Interface edits in a minibinder against TusB
===

The site on the Vibrio sulfur relay protein TusB posed a mixed chemical problem: aromatic and methionine side chains lay beside a row of acidic residues, so a binder had to meet oily and charged surfaces together. The starting design, an 89-residue minibinder, faced them with its third and fourth helices. Nothing was measured in a laboratory; every structure and outcome was a computed prediction.

Target sequence: MLHIIKTIDAIEDSLLFSHLDDQFILVEDAVYGLISQKVLNGPIKDHLDHCYALAQDVQARGLDVQSIFKSQLVDFDAFVGLTEMHIQTMTWE

Starting binder sequence: SGIIAAIEELQEVIEEELDELSPEVREMLEKALDVLDEIKESGDFDIDKIKDVLNDIKEAIYLMPSRLMKKMMKKLAKIKARILREASQ

In silico complex, binder last:
């Protein structure tokens, strides 16, 4: 399942339902989680290799994400690719 | 105690849906409900045992039809978070 996460508050909620093949993408204001030490020290730290962020939303907010996460930034075409890799998507707000 | 109340809330949400489930998924959740009862009766809130039963519940949810799966995830997320927080104190 692809989890599309729109708010910071929904990051932990979605990660509690992580399954082996699930992927996560931070969009909209959820991308602020990538500069929050509270969020980065939470459950997301065990999921960084399968948690992505929409590069457009990061750039629009002027965020300087850690270099370890830079390979997890995806453009819109890559985001469409993620949605096509999964039978189901779920949006968390 | 706060953890018992959170466990009971989790059990109530699951029990409301049991009749809508396939026999396989219902059996998985009934076993998880029994483990939660054992945890409550023992008063031993071992974080690893709680994580294991919450993982068993998650596996059962992933076998549900798509609409019910998403409904359960939304209903249970904050309850699971509370249980894990209370068990780690």
């Amino acid at each position: 399942m692809l989890h599309i996460i729109k708010t910071i508050d929904a990051i932990e909620d979605s990660l509690l339902f992580s399954h082996l093949d699930d992927q996560f993408i931070l969009v909209e204001d959820a991308v602020y989680g990538l500069i929050s030490q509270k969020v980065l020290n939470g459950p997301i730290k065990d999921h960084l290799d399968h948690c992505y962020a929409l590069a457009q939303d990061v750039q629009a907010r002027g965020l300087d994400v850690q270099s370890i996460f830079k390979s997890q930034l995806v453009d819109f075409d890559a985001f469409v690719g993620l949605t096509e890799m999964h039978i189901q998507t779920m949006t968390w707000e | 105690s706060g953890i018992i109340a959170a466990i009971e809330e989790l059990q109530e949400v699951i029990e409301e849906e049991l009749d809508e489930l396939s026999p396989e998924v219902r059996e998985m959740l009934e076993k998880a409900l029994d483990v939660l009862d054992e945890i409550k009766e023992s008063g031993d809130f071992d974080i690893d045992k709680i994580k294991d039963v919450l993982n068993d519940i998650k596996e059962a949810i992933y076998l549900m039809p798509s609409r019910l799966m998403k409904k359960m995830m939304k209903k249970l997320a904050k309850i699971k978070a509370r249980i894990l927080r209370e068990a780690s104190q």

## E59D+K70L

Binder Glu59 hydrogen-bonded to target His19, while Lys70 bonded to the target's Thr89 backbone and lay against Met90. The mutant ranked far worse than the starting design and could not be placed reliably. Shortening the acid and removing the amine may have cost both bonds, although neither edit was isolated.

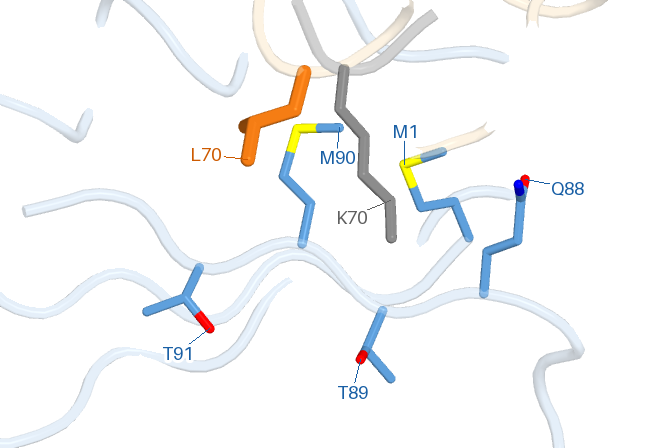
K70L, with the old side chain gray, the new one orange, and target Met1, Gln88, Thr89, Met90 and Thr91 blue. Throughout, dashed lines are the polar contacts of just the one model drawn; the text counts only contacts that most of the models share.

## S66I+M73L

Binder Ser66 hydrogen-bonded to target Gln88, and Met73 nestled among target Met1, Phe17, Met90 and Trp92. This pair ranked far worse, leaving the binding mode uncertain. Branched leucine possibly fitted that cluster less well than flexible methionine.

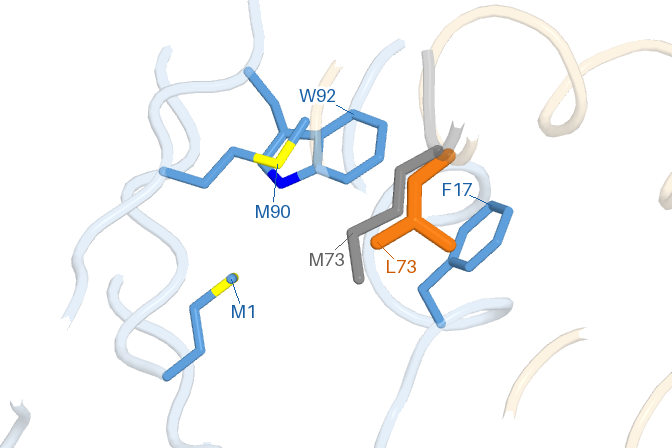
M73L, overlaid on the earlier pose, with target Met1, Phe17, Met90 and Trp92.

## L76A+A81R

On helix 4, Leu76 only grazed target Phe17, as Ala81 did target Leu16. The mutant ranked better and became the best design so far. Ala76 remained peripheral, but Arg81 formed salt bridges with target Glu12 and Asp13 and bonded to the Asp9 backbone. Binder Tyr62 also settled against Phe17. Polar contact with the acidic patch plausibly helped, though either edit could have contributed.

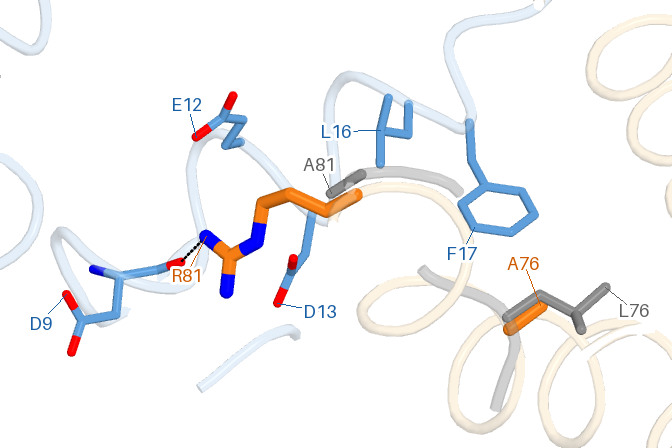
L76A+A81R beside target Asp9, Glu12, Asp13, Leu16 and Phe17.

## A76V+A77E

Binder Ala76 brushed target Phe17, whereas Ala77 sat against target Asp13, Phe17 and Trp92. With both enlarged, the design ranked far worse. No dependable complex emerged; glutamate probably crowded the aromatic rings and repelled Asp13.

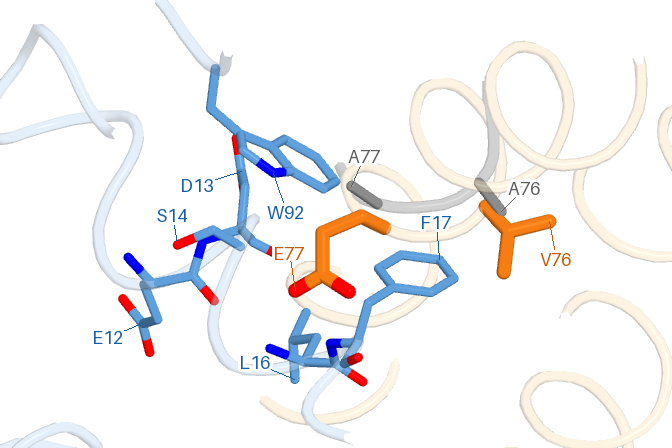
A76V+A77E, overlaid on the earlier pose, near target Asp13, Phe17 and Trp92.

## S66N+M73F

These edits replaced binder Ser66, the partner of target Gln88, and Met73, within the target's hydrophobic cluster. The result ranked far worse, and its contacts could not be assigned. A rigid phenyl ring may not have fitted the space that methionine filled.

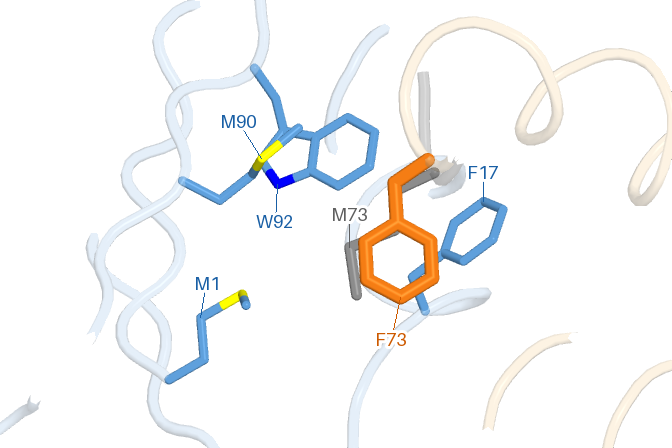
M73F among target Met1, Phe17, Met90 and Trp92.

## Y62I+A77N

Tyr62, on helix 3, lay against target His19 and hydrogen-bonded to His3, Asp22 and the Phe17 backbone; binder Ala77 faced target Asp13, Phe17 and Trp92. The mutant ranked far worse and lacked a credible placement. Isoleucine's inability to make those bonds, or asparagine's added bulk, could explain this.

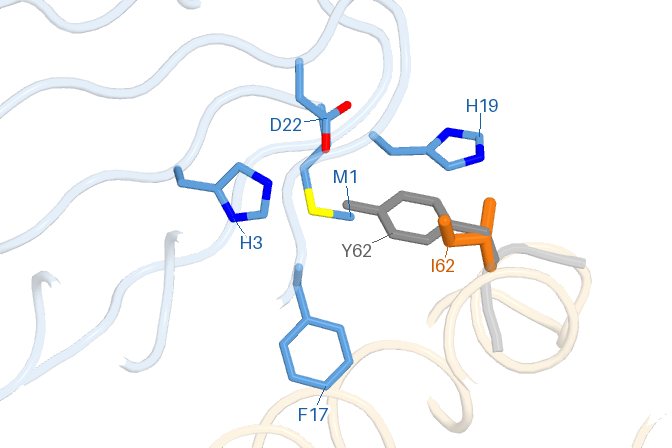
Y62I, overlaid on the earlier pose, near target His3, Phe17, His19 and Asp22.

## E59Q+M73A

Binder Glu59 bonded to target His19, and Met73 reached into the cluster around target Trp92. Their replacement ranked far worse, with the interface unresolved. Alanine likely left a hydrophobic gap, though a cost from neutralizing Glu59 was not excluded.

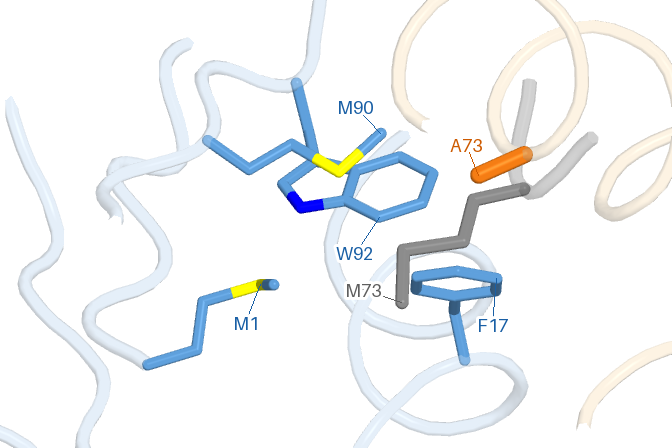
M73A facing target Met1, Phe17, Met90 and Trp92.

## A76L+L84F

Binder Ala76 and Leu84 made glancing contact with target Phe17 and Leu16, respectively. The mutant ranked far worse. Both larger side chains pressed against those partners, while binder Lys78 lost its salt bridge to target Asp13. Extra bulk may have shifted helix 4.

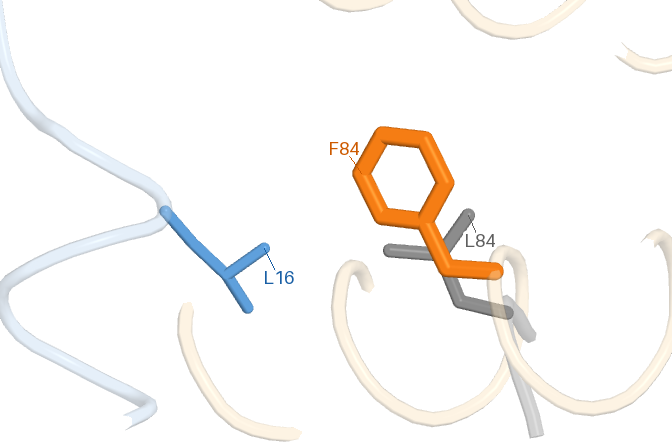
L84F next to target Leu16.

## M69R

Binder Met69 lightly contacted target Met1 and Gln88. This single edit ranked far worse. Arg69 lay against Gln88, which lost its hydrogen bond to binder Ser66. A bulky cation was perhaps unwelcome beside the hydrophobic cluster.

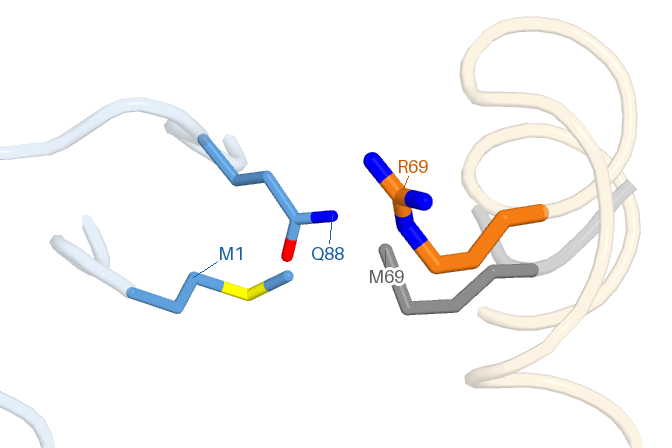
M69R with target Met1 and Gln88.

## E59Q+A77M

Binder Glu59 engaged target His19, and Ala77 abutted target Asp13, Phe17 and Trp92. The combination ranked far worse and gave no trustworthy geometry. Even a nonpolar side chain may have been too large at position 77, although E59Q confounded that reading.

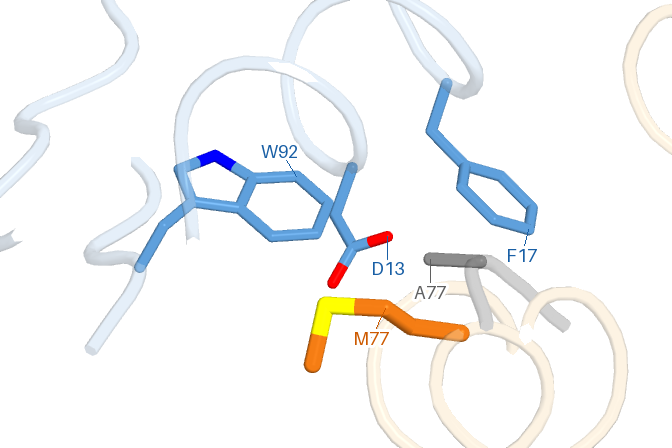
A77M facing target Asp13, Phe17 and Trp92.

## K80M

Binder Lys80 hydrogen-bonded to the target's Leu16 backbone and rested on Phe17. Methionine ranked better and was carried forward. It kept the Phe17 contact, while binder Lys78 gained a salt bridge to target Asp9 and Arg81 settled against target Asp13. An uncharged chain probably suited the nonpolar Leu16 and Phe17 surface.

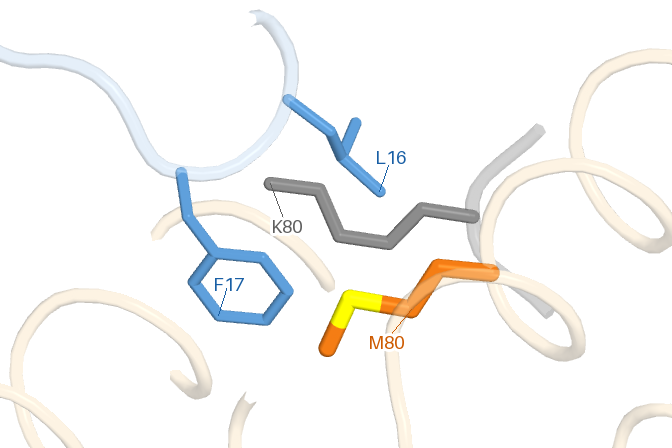
K80M beside target Leu16 and Phe17.

## R81N

Binder Arg81 formed salt bridges with target Glu12 and Asp13 and touched Leu16. The ranking hardly moved, and arginine stayed. Asn81 hydrogen-bonded to Asp13 and the Glu12 backbone, suggesting that neutral polar contacts could serve here. Binder Lys78 lost its bridge to target Asp9, and Met80 its packing against target Phe17, at no evident cost.

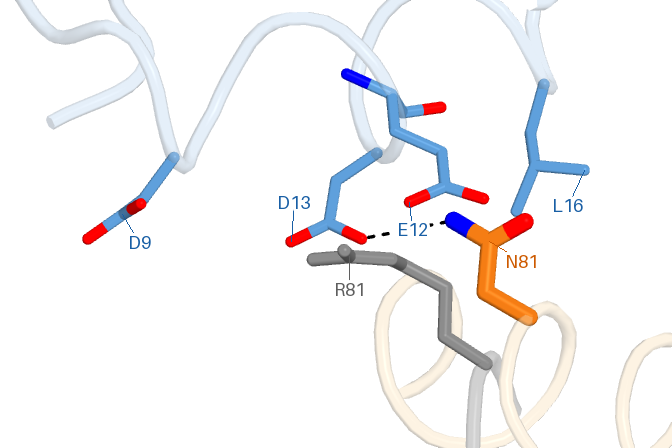
R81N near target Asp9, Glu12, Asp13 and Leu16.

## I61V+M69R

In the best design so far, Ile61 leaned on target Phe17 and Met69 on target Met1. The mutant ranked far worse. Val61 preserved its contact and Arg69 hydrogen-bonded to target Gln88, while binder Lys78 lost its bridge to target Asp9. M69R was the likelier cause, given its effect alone.

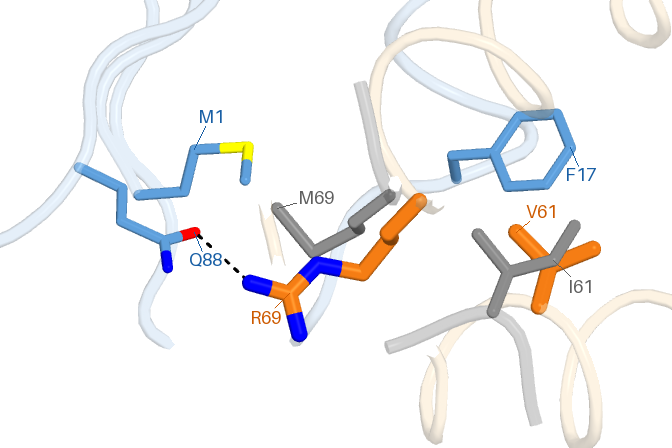
I61V+M69R with target Met1, Phe17 and Gln88.

## A77I+L84M

Binder Ala77 was tucked against target Asp13, Phe17 and Trp92, while Leu84 skimmed target Leu16. Together the edits ranked far worse, and no reliable arrangement was found. Crowding at position 77 was again a plausible reason.

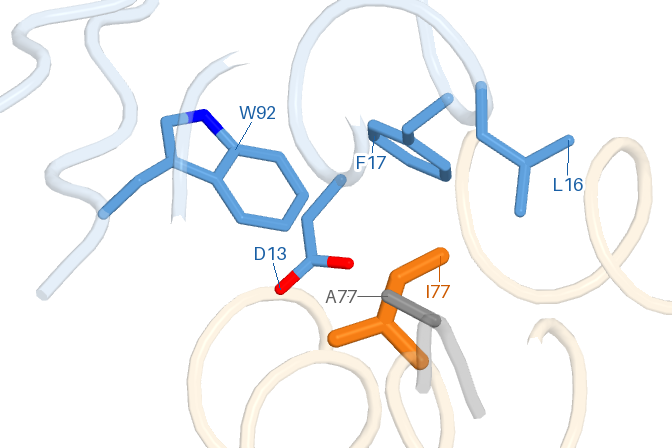
A77I among target Asp13, Leu16, Phe17 and Trp92.

## Y62N+M73L

Binder Tyr62 contacted target His19 and the Phe17 backbone, and Met73 met target Phe17, Met90 and Trp92. This mutant ranked far worse. Its position on the target was uncertain, perhaps because packing was disturbed on both helices at once.

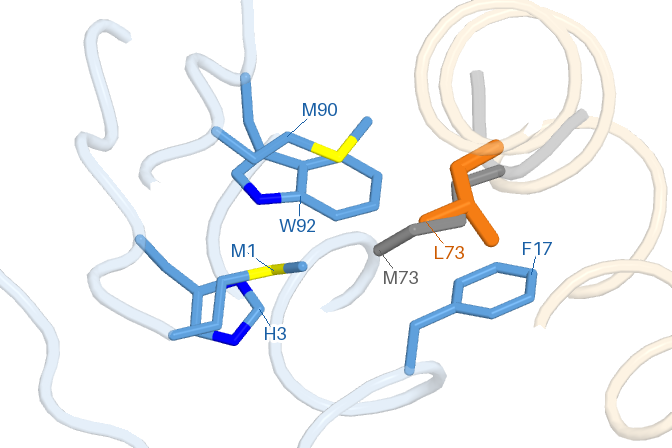
M73L near target Phe17, Met90 and Trp92.

## K78Y

Binder Lys78 formed salt bridges with target Asp9 and Asp13. Tyrosine ranked about the same and was not kept. It scarcely reached Asp13, and binder Met80 came away from target Phe17. The bridges apparently contributed little, possibly because water competed for those charges.

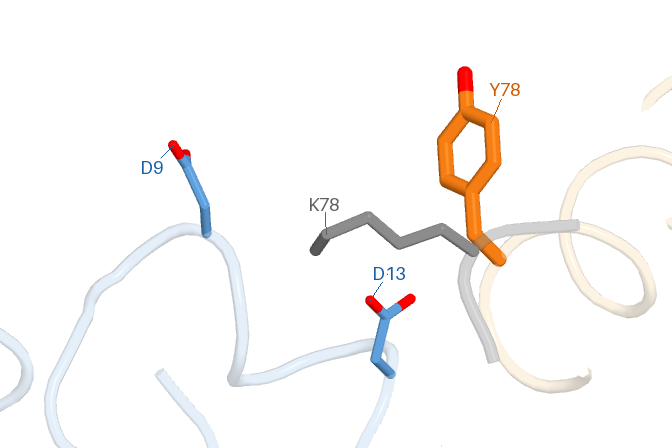
K78Y beside target Asp9 and Asp13.

## A77K+K78N

Binder Ala77 adjoined target Asp13, Phe17 and Trp92, while Lys78 paired with target Asp9 and Asp13. The mutant ranked far worse. Lys77 gained a salt bridge to Asp13, which Asn78 hardly reached, but neither Lys77 nor binder Ile61 lay against Phe17. Since position 78 had tolerated change, bulk at 77 was the more probable cause.

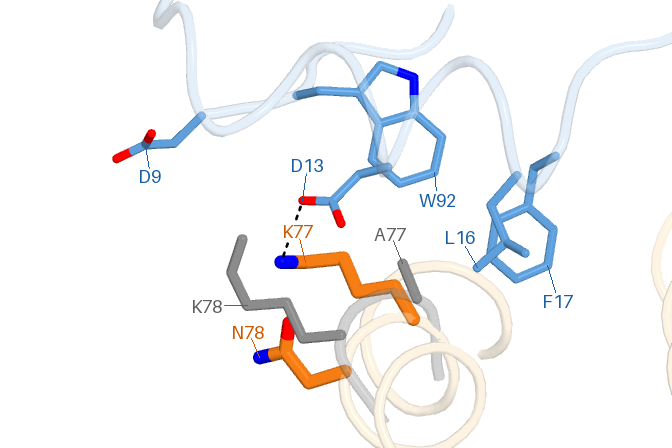
A77K+K78N with target Asp9, Asp13, Phe17 and Trp92.

## S66A+K74L

Binder Ser66 hydrogen-bonded to target Gln88, and Lys74 ran alongside target Met90. The pair ranked better, and both edits were kept. Ala66 gave up the hydrogen bond, while Leu74 covered both Met90 and Trp92 of the target. Binder Ile61 and Met80 no longer rested on target Phe17. Wider hydrophobic contact at position 74 may explain the gain, but the edits were not separated.

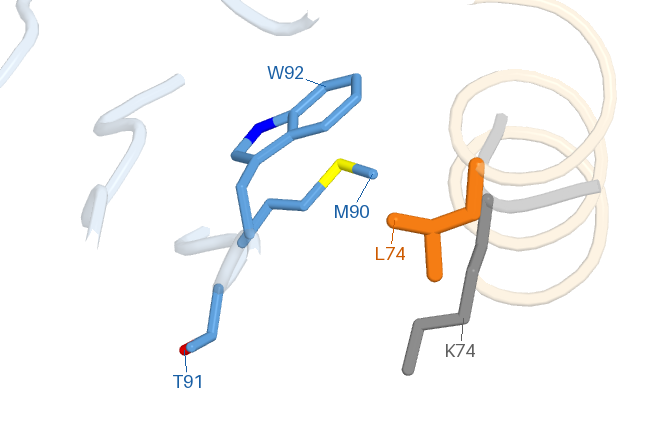
K74L beside target Met90, Thr91 and Trp92.

## S66A+K74L+L76A+K80M+A81R

The overall best design carried these five edits, all on helix 4. It ranked far better than the start, and its interface was predicted with confidence.

Final binder sequence: SGIIAAIEELQEVIEEELDELSPEVREMLEKALDVLDEIKESGDFDIDKIKDVLNDIKEAIYLMPARLMKKMMLKAAKIMRRILREASQ

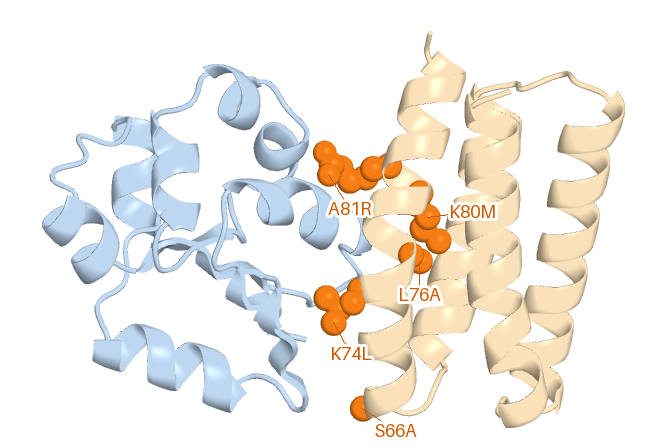
The final complex, with the target pale blue, the binder pale orange, and side chains that differ from the start as orange spheres.

## What the predictions favored

The predictions favored a nonpolar center on binder helix 4: flexible Met73, aliphatic Leu74 and small Ala77 against the target's Phe17, Met90 and Trp92. Uncharged Met69 and Met80 flanked it, meeting target Met1 and Leu16.

Polar contacts surrounded this center. Binder Tyr62 and Glu59 engaged target Asp22 and His19, Lys70 bonded to target Gln88 and the Thr89 backbone, and Lys58, never edited, bonded to the target's Leu16 backbone. Facing the acidic patch, binder position 81 accepted arginine or asparagine, and position 78 lysine or tyrosine.

The clearest edit to avoid was arginine at binder position 69. Every mutant that enlarged Ala77 or replaced Met73, Tyr62, Glu59 or Lys70 also ranked far worse, as did added bulk at 76 and 84 together, although all of these came as paired edits. Overall, predicted binding appeared to depend more on a close hydrophobic fit than on additional salt bridges.